Designing a minibinder against shikimate kinase

Shikimate kinase phosphorylates shikimate on the route to aromatic amino acids, and our target is the version from Litorivicinus lipolyticus. Its binding site spans several β-strands and the surrounding helices and loops, mixing hydrophobic patches with charged residues.

Target sequence: MGSGKSTIGYRLAQSLDWAFCDTDKQIEEATGADIPWIFEKEGEAGFRRRERTALLDSLGRRGSIVSTGGGVVELAENRADLIASDAFVIYLKATPAELARRVGNDPNRPLLQGDDPVAVLTRLLNRRGAWYEAVASHTAHTDRMNPKTLSDSLLERIATL

Starting binder, 76 residues: RISSLSLSLLRRRVLIIITMKQYFPVERGGDTYLGYFSYEAQRARDNDDDDEDDKEFAREEEERARRFVRIRRRRR

This is the structural model for those sequences.
Amino acid sequence: MGSGKSTIGYRLAQSLDWAFCDTDKQIEEATGADIPWIFEKEGEAGFRRRERTALLDSLGRRGSIVSTGGGVVELAENRADLIASDAFVIYLKATPAELARRVGNDPNRPLLQGDDPVAVLTRLLNRRGAWYEAVASHTAHTDRMNPKTLSDSLLERIATL
Amino acid sequence: RISSLSLSLLRRRVLIIITMKQYFPVERGGDTYLGYFSYEAQRARDNDDDDEDDKEFAREEEERARRFVRIRRRRR
């Protein structure tokens, strides 16, 4: 079962003995379709509506770790709800320099087939960066941290609340 | 150390983690494809603990990124 057992969110939930949910997985389970199909049939706007429904459900949870995709900040309503909520919001940040290095060294690069994905991702993250910082209670700088080290660091940060 | 009081207070809240998992449209020859990137998968691949769950996660996410699925044909 592709449950995301290696994700930071899942690791934190295991350490805290809390429930875990991933909003992208929740959307796929609720629709019976994968995300590319939703984009194709309903467009980005359709996916954003479903993403918002999943976020609102998540904000009502307690004793839970909820992982979201990076697109959750696209809707202004989502940003407003995150800011107004009592949720503790963690932004897992990778620097643009690290992104460029990782994609540039990926042996499975599809760059020769069309648009430059590094340029597209960089523009996307530059546009969203201020939104991430605005909604986050804590920004975790993930560079050079393996998953266990990162989760342990976050547990220490959570303990100081 | 996480105190029992701190844990009790946190159980009244939810923790939201915004990951660097990105779906993004890519235009090619008039068609639109859906690209995917997961920084957490990259971190799991680079993990030197040799964890089988990390290796499986990295392979799954790499396969998802490699699909590069067409989501829209050219419109007129």
């Amino acid at each position: 079962m592709g449950s995301g057992k290696s994700t930071i969110g899942y690791r934190l939930a295991q350490s805290l003995d809390w429930a875990f949910c991933d909003t992208d997985k929740q959307i796929e389970e609720a629709t019976g379709a994968d995300i590319p199909w939703i984009f194709e049939k309903e467009g980005e706007a359709g996916f954003r509506r479903r993403e918002r429904t999943a976020l609102l459900d998540s904000l009502g949870r307690r004793g839970s770790i909820v992982s979201t995709g990076g697109g959750v900040v696209e809707l202004a309503e989502n940003r407003a709800d995150l800011i107004a909520s009592d949720a503790f919001v963690i932004y897992l940040k990778a620097t643009p320099a690290e992104l460029a290095r990782r994609v540039g060294n990926d042996p499975n690069r599809p760059l020769l087939q069309g648009d430059d994905p590094v340029a597209v991702l960089t523009r996307l993250l530059n546009r969203r960066g201020a939104w991430y910082e605005a909604v986050a209670s804590h920004t975790a700088h993930t560079d050079r941290m393996n998953p266990k080290t990162l989760s342990d660091s976050l547990l220490e940060r959570i303990a100081t609340l | 150390r996480i105190s029992s009081l701190s844990l009790s207070l946190l159980r009244r809240r939810v923790l939201i983690i915004i990951t660097m998992k990105q779906y993004f449209p890519v235009e090619r020859g008039g068609d639109t494809y859906l690209g995917y990137f997961s920084y957490e998968a990259q971190r799991a691949r680079d993990n030197d603990d040799d964890d089988e769950d990390d290796k499986e996660f990295a392979r799954e996410e790499e396969e998802r990124a490699r699909r590069f699925v067409r989501i829209r044909r050219r419109r007129r």

Every structure and binding change here comes from computation, with nothing measured at the bench.

The binder's first strand pairs with target strands around Val66 and Ile90, while two more strands and two helices reach across the neighbouring surface. Mutations always refer to the binder, and each trial is built on and compared with the best design so far.

1. Problem: Binder Leu15 lies against target Trp18, Ile65, Phe88 and Ile158, Phe24 touches target Val120 and Leu121, and Pro25 grazes Val120. Do p.Leu15Ile, p.Phe24Tyr and p.Pro25Tyr make the binder stickier? Solution: Yes, it is predicted to be stickier, and all three carry forward. Ile15 trades target Phe88 for Ile90, Tyr24 adds target Pro117, and Tyr25 rests on target Phe39 while hydrogen-bonding to Glu44. Tyrosine plausibly suits that mixed surface, though the credit is shared.

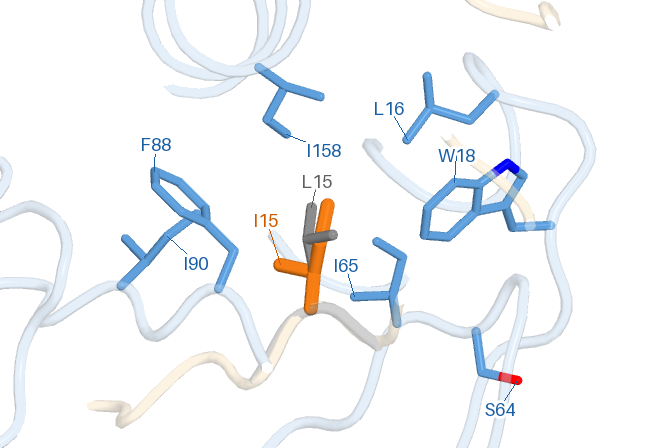
The p.Leu15Ile site is shown with the old side chain gray, the new one orange, and target residues, including Trp18, Ile65 and Ile90, blue. Here and below, any dashes link polar atoms that lie close in one sampled model; the description keeps to bonds found in a majority of the models.

2. Problem: Binder Glu40 touches target Thr7 and Ile8, while Arg43 hydrogen-bonds to target Thr142 and Met145 and lies along Asn146, Pro147 and Leu150. True or false: p.Glu40Gln with p.Arg43Lys costs some binding. Solution: True, the prediction is weaker binding, so both are dropped. Gln40 loses target Thr7. Lys43 gives up target Asn146, Pro147 and Leu150 and brings its charge near Arg102, where repulsion may contribute.

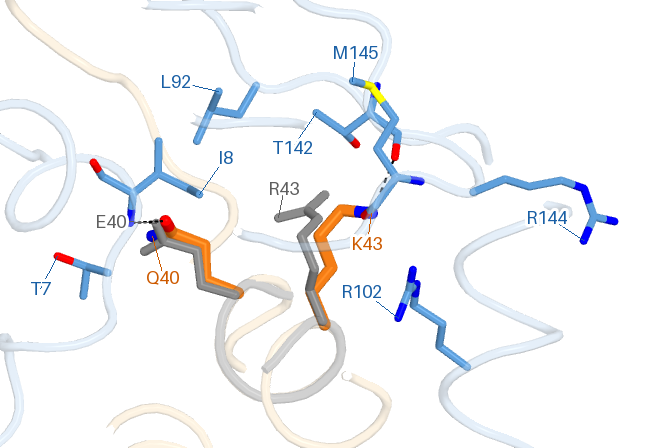
Here p.Glu40Gln and p.Arg43Lys appear with target Thr7, Ile8, Arg102 and Met145.

3. Problem: Binder Lys21 forms salt bridges with target Asp22 and Asp24, as Asp46 does with target Arg102. Does binding get worse or better with p.Lys21Arg and p.Asp46Ser? Solution: Most likely neither, by prediction, and neither stays. Arg21 preserves the salt bridges, while Ser46 makes no lasting contact, suggesting that the charge pair at 46 is dispensable.

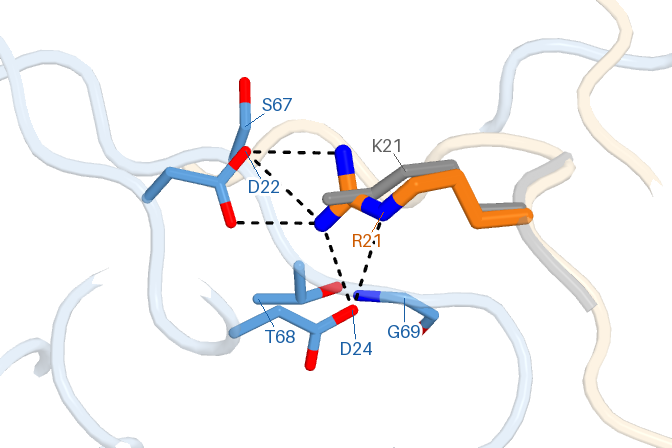
This view shows p.Lys21Arg beside target Asp22, Asp24 and Gly69.

4. Problem: Binder Arg12 and Asp53 make backbone hydrogen bonds to target Arg62 and Ser6 respectively, and Ile15 fills the patch by target Trp18. Do p.Arg12Lys, p.Ile15Thr and p.Asp53Glu strengthen the binder's hold? Solution: No, modelled binding stays roughly where it was, and we keep none. Thr15 loses target Trp18 and Ile158, but all three positions retain their backbone bonds, which may explain the tolerance.

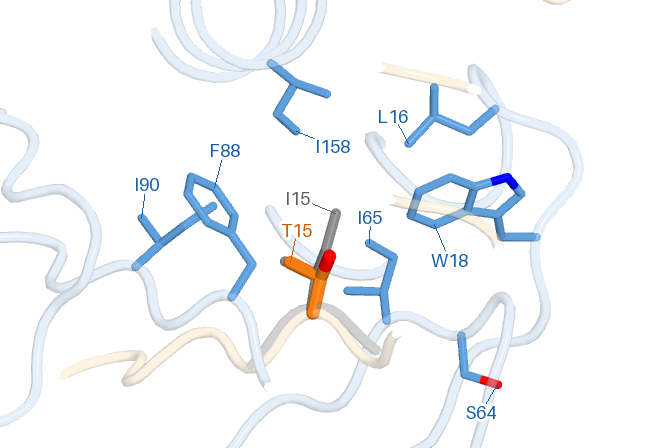
The close-up places p.Ile15Thr among target Trp18, Ile65, Ile90 and Ile158.

5. Problem: Binder Lys21 pairs with target Asp22 and Asp24, Tyr23 touches target Ile35 and Pro36, and Tyr39 meets target Ala94 and Glu98. Does a variant with p.Lys21Gln, p.Tyr23Ser and p.Tyr39Phe outperform the best design so far? Solution: No, it is predicted to bind far worse and is discarded. The binder cannot be placed reliably, so its contacts offer no explanation. Losing the charge at 21 or the ring at 23 is a plausible cause.

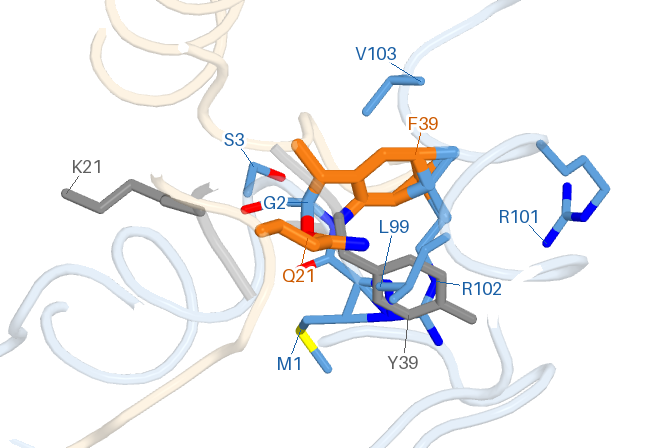
The p.Lys21Gln and p.Tyr39Phe mutations are drawn with target Met1, Ser3, Leu99 and Arg102.

6. Problem: Binder Asp46 pairs with target Arg102, and Ile71 leans on target Glu40. Do p.Asp46Gln and p.Ile71Glu make the binder stickier? Solution: No, it is computed to be less sticky, and both go. Gln46 still hydrogen-bonds to target Arg102, but Glu71 has no stable partner. Since the Ser46 variant held up, suspicion falls on placing an acid near target Glu40.

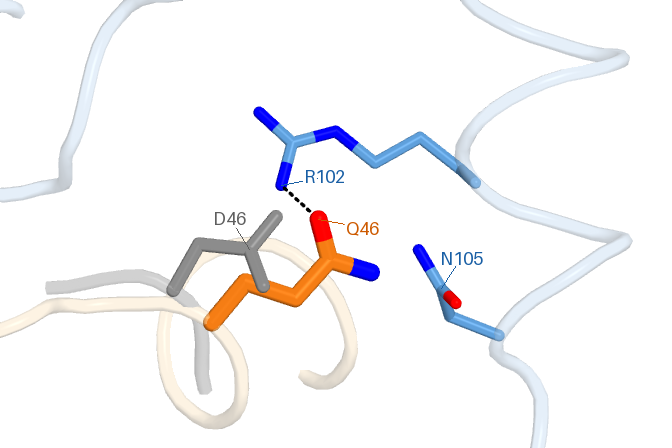
Here p.Asp46Gln sits beside target Arg102 and Asn105.

7. Problem: Binder Ser38 has no regular target contact, while Arg43 hydrogen-bonds to target Thr142 and Met145. True or false: p.Ser38Asn with p.Arg43Ile costs some binding. Solution: False, predicted binding improves, and both carry forward. Asn38 remains unengaged, and Ile43 sheds the hydrogen bonds but stays against target Asn146 and Pro147. A nonpolar side chain may suit this spot near target Arg102 better than either positive one, though Asn38 could help indirectly.

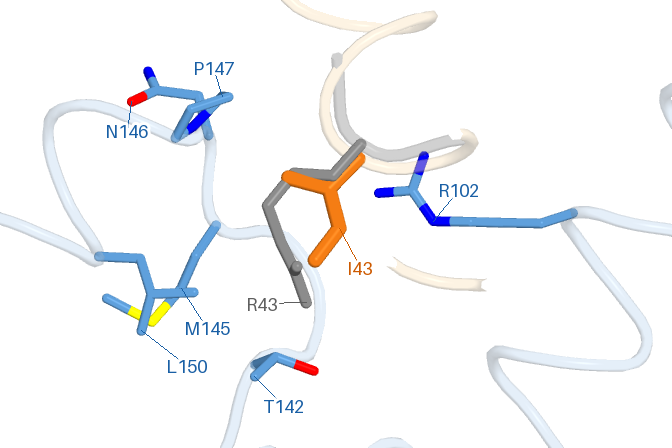
This view shows p.Arg43Ile with target Arg102, Thr142, Asn146 and Pro147.

8. Problem: Binder Arg28 lies against target Leu112 and Gln113, while Glu60 has no consistent partner. Does binding get worse or better with p.Arg28Ile and p.Glu60Lys? Solution: Neither, according to the prediction, so we move on without them. Ile28 keeps only target Leu112 and Lys60 finds nothing, suggesting that neither original charge matters much.

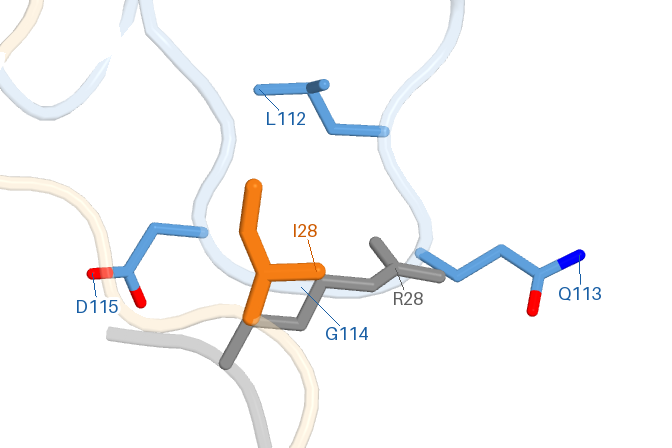
The close-up shows p.Arg28Ile near target Leu112 and Gln113.

9. Problem: Binder Ile15 occupies the hydrophobic patch around target Trp18 and Phe88, and Phe68 touches target Leu112. Do p.Ile15Trp and p.Phe68Ile strengthen the hold? Solution: No, expected binding is about the same, and neither is adopted. Trp15 reaches target Leu161, while Ile68 lets go of Leu112. The patch apparently accepts a large ring, but a gain and a loss could be cancelling.

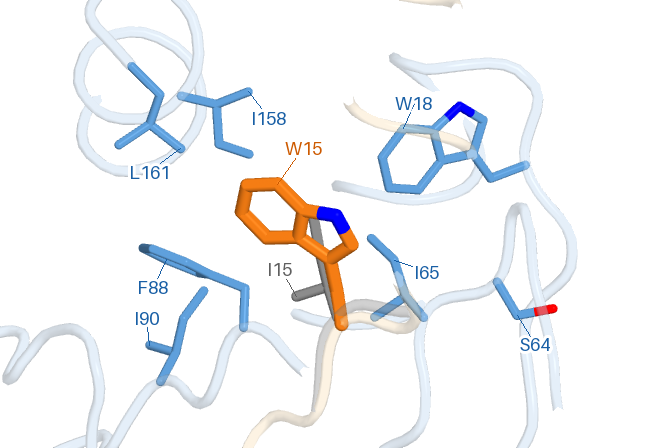
Here p.Ile15Trp lies among target Trp18, Phe88, Ile158 and Leu161.

10. Problem: Binder Gln22 touches target Leu121, Leu124 and Leu125 and hydrogen-bonds to Arg128 and Tyr132. Binder Tyr39 meets target Ala94, Glu98 and Arg102, while Asp50 has no steady partner. Do p.Gln22Val, p.Tyr39Leu and p.Asp50Gly together outperform the best design so far? Solution: Yes, they are predicted to bind better, and all carry forward. Val22 keeps only target Leu121, Leu39 touches target Ala94 and Thr142, and Gly50 stays free. These sparser contacts do not explain the gain. Valine's preference for strands and glycine's flexibility in a loop might help the binder's shape.

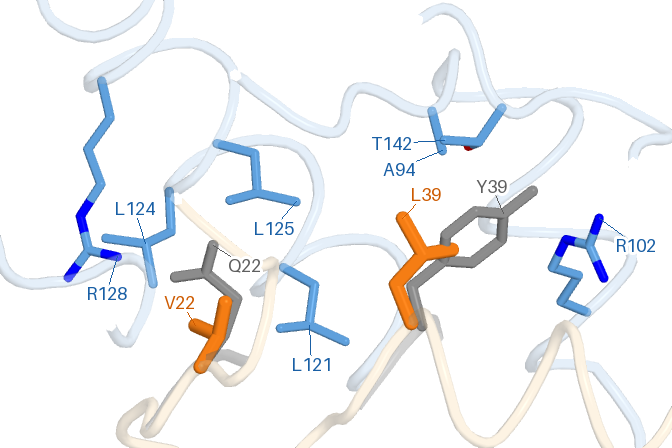
The p.Gln22Val and p.Tyr39Leu mutations appear with target Ala94, Leu121 and Thr142.

11. Problem: Binder Tyr23 covers target Ile35, Pro36 and Phe39, Tyr33 is unengaged, and Glu60 now hydrogen-bonds to target Ser3. Do p.Tyr23Trp, p.Tyr33Phe and p.Glu60Gln make the binder stickier? Solution: No, it is modelled as about equally sticky, so none stays. Trp23 covers the same patch, Phe33 finds target Leu112, and Gln60 only brushes target Met1 and Ser3. One ring seems to substitute for another at 23.

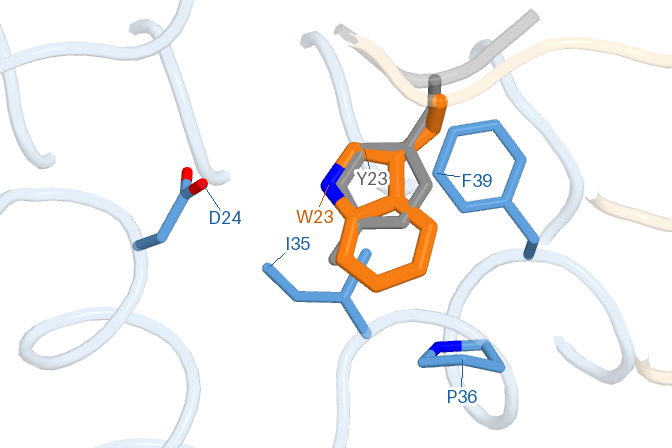
This view shows p.Tyr23Trp against target Ile35, Pro36 and Phe39.

12. Problem: Binder Lys21 bridges target Asp22 and Asp24, Ala44 skims target Pro147, and Ala65 has no fixed partner. True or false: p.Lys21Tyr, p.Ala44Tyr and p.Ala65Leu cost some binding. Solution: True, the predicted loss is large, and all are rejected. Tyr21 hydrogen-bonds to target Asp24 but cannot form salt bridges. Tyr44 reaches target Ser6, Thr7 and Ile8, and Leu65 meets target Arg109. Both variants lacking a positive charge at 21 fare badly, implicating that charge without isolating it.

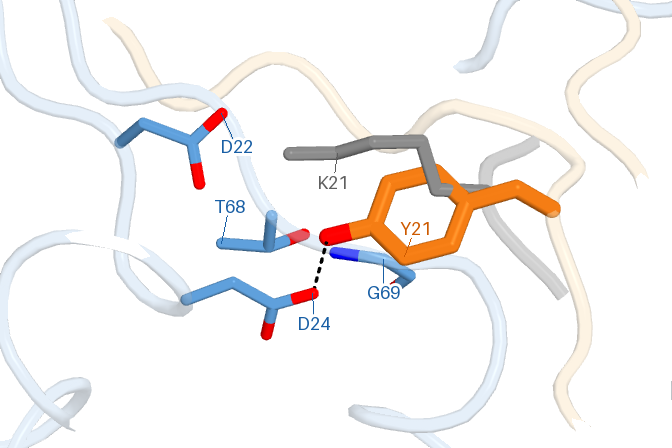
The close-up sets p.Lys21Tyr beside target Asp22, Asp24, Thr68 and Gly69.

13. Problem: Binder Ile18 touches target Val72, Val89 and Tyr132, Glu27 makes a backbone hydrogen bond to target Asp115, and Asp46 pairs with target Arg101 and Arg102. Does binding get worse or better with p.Ile18Leu, p.Glu27Gly and p.Asp46Glu? Solution: Most likely neither, as computed, and none is kept. Leu18 shifts toward target Ile90 and Tyr91 with strand pairing intact, Gly27 still bonds to Asp115, and Glu46 keeps the salt bridges. The main interactions survive, which probably explains the tie.

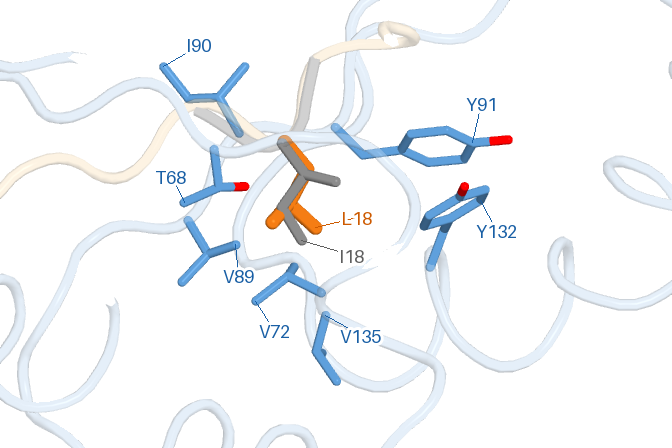
Here p.Ile18Leu is surrounded by target Val72, Val89, Tyr91 and Tyr132.

14. Problem: Binder Met20 rests on target Tyr91 and Tyr132, Tyr23 covers target Ile35, Pro36 and Phe39, and Glu27 bonds to target Asp115. Do p.Met20Gln, p.Tyr23His and p.Glu27Ser strengthen the hold? Solution: No, predicted binding hardly moves, and we leave them behind. Gln20 hydrogen-bonds to target Tyr132, His23 retains target Ile35 and Phe39, and Ser27 keeps the backbone bond. Even a smaller ring appears sufficient at 23.

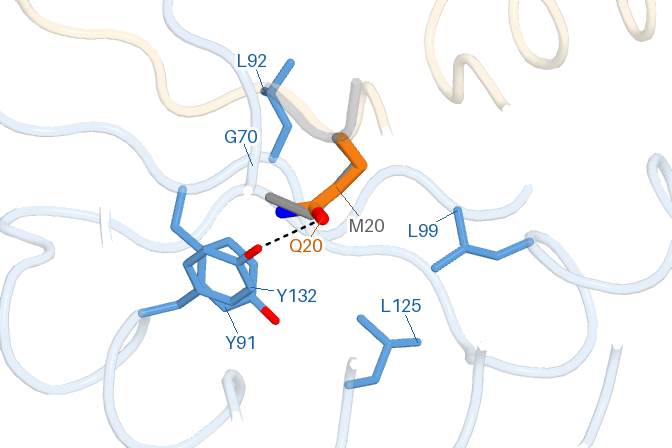
This view shows p.Met20Gln near target Tyr91 and Tyr132.

15. Problem: Binder Leu5 touches target Ala159, Arg11 currently has no regular partner, and Asp53 makes a backbone bond to target Ser6. Do p.Leu5Phe, p.Arg11Lys and p.Asp53Glu outperform the best design so far? Solution: No, predicted binding is on par, and none carries forward. Phe5 loses its contact, Lys11 settles against target Trp18, and Glu53 preserves the bond. These look like minor exchanges at the interface's edge.

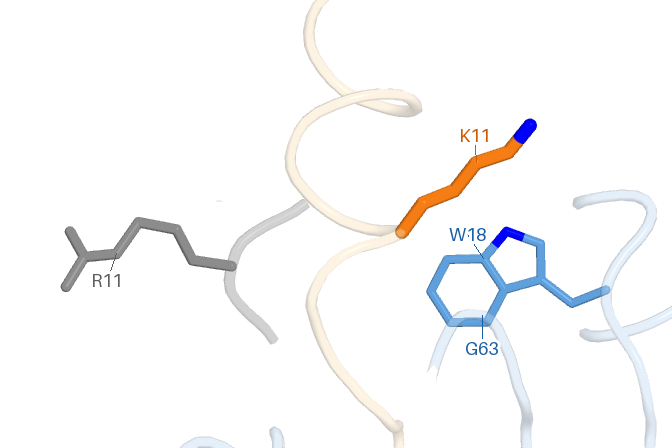
With the old binder laid onto the new pose, p.Arg11Lys appears beside target Trp18 and Gly63.

16. Problem: Binder Phe37 nestles among target Leu99, Val103 and Leu121, while Arg64 grazes target Glu28. Do p.Phe37Tyr and p.Arg64Glu make the binder stickier? Solution: No, it is predicted to be far less sticky, and both go. Tyr37 keeps only target Leu121, binder Tyr24 loses target Pro117 and Leu121, and Glu64 meets target Gly2 and Ser3. A hydroxyl may be costly in this oily pocket, although the charge reversal could also be responsible.

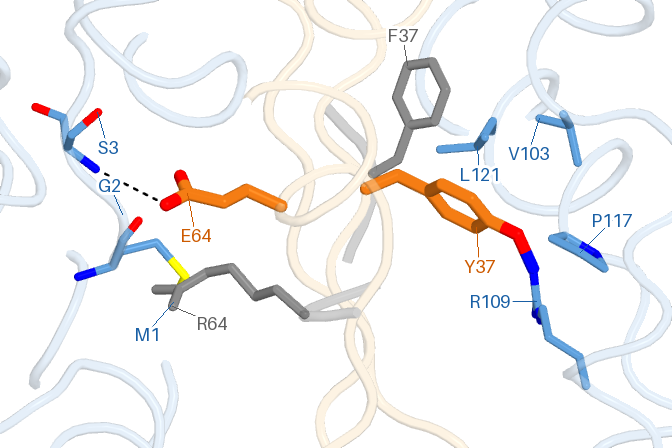
The p.Phe37Tyr and p.Arg64Glu mutations are drawn with target Gly2, Ser3, Val103 and Leu121.

17. Problem: Binder Ile15 sits by target Trp18 and Phe88, Arg28 now only skirts target Pro110 and Gln113, and Arg45 hydrogen-bonds to target Arg102's backbone. True or false: p.Ile15Val, p.Arg28Lys and p.Arg45Gln cost some binding. Solution: False, modelled binding is retained, but without a gain they are set aside. Val15 keeps isoleucine's partners, Lys28 touches target Leu112, and Gln45 disengages. Strand pairing seems to matter more than size at 15.

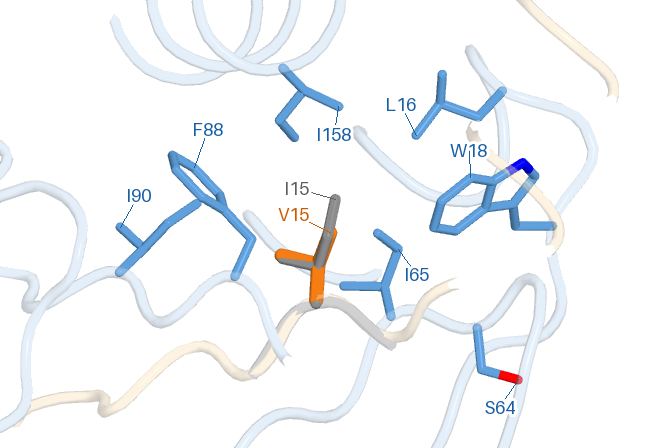
The close-up places p.Ile15Val among target Trp18, Ile65, Phe88 and Ile90.

18. Problem: Binder Met20 lies on target Tyr91 and Tyr132, and Ile43 touches target Arg102, Thr142, Asn146 and Pro147. Does binding get worse or better with p.Met20Gly and p.Ile43Leu? Solution: Neither, in the prediction, and neither is adopted. Gly20 loses its contacts, while Leu43 keeps all but target Asn146. The side chain at 20 appears expendable, and either aliphatic residue seems to serve at 43.

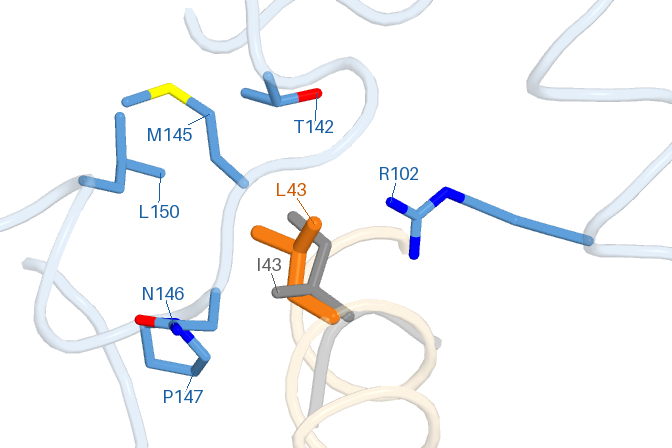
Here p.Ile43Leu appears with target Arg102, Thr142, Asn146 and Pro147.

The overall best design comes from trial 10 and combines p.Leu15Ile, p.Gln22Val, p.Phe24Tyr, p.Pro25Tyr, p.Ser38Asn, p.Tyr39Leu, p.Arg43Ile and p.Asp50Gly. It is predicted to bind far better than the starting design, with a confidently modelled interface.

Final sequence: RISSLSLSLLRRRVIIIITMKVYYYVERGGDTYLGYFNLEAQIARDNDDGDEDDKEFAREEEERARRFVRIRRRRR

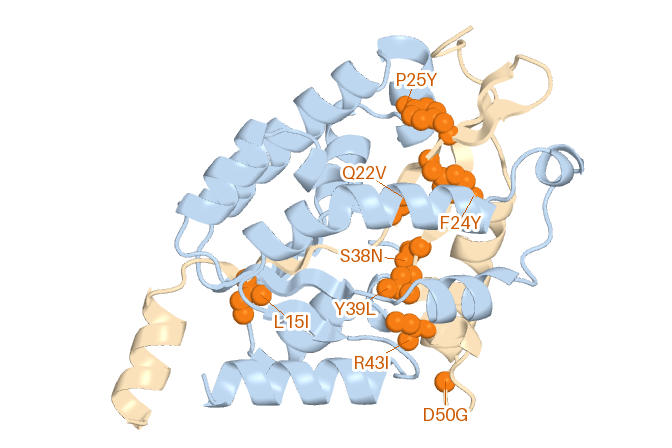
The whole final complex shows the target in pale blue and the binder in pale orange, with side chains that differ from the start as orange spheres.

So what does this target want? The predictions favor a largely hydrophobic strand at binder positions 14 to 18, hydrogen-bonded between target Ser64 to Thr68 on one side and Phe88 to Leu92 on the other. Side-chain size is flexible at 15. They also favor lysine or arginine at 21 facing target Asp22 and Asp24, a ring at 23 over target Ile35 and Phe39, and phenylalanine at 37 among target Leu99, Val103 and Leu121. Tyrosines at 24 and 25, valine at 22, leucine at 39 and an aliphatic residue at 43 complete the preferred set. Binder positions 20, 27 and 28 look forgiving.

The predictions argue against neutralizing 21, shrinking 23 to serine, adding a hydroxyl at 37, using lysine at 43, or placing acids at 64 or 71. Because every trial combines mutations, each of these preferences remains an inference.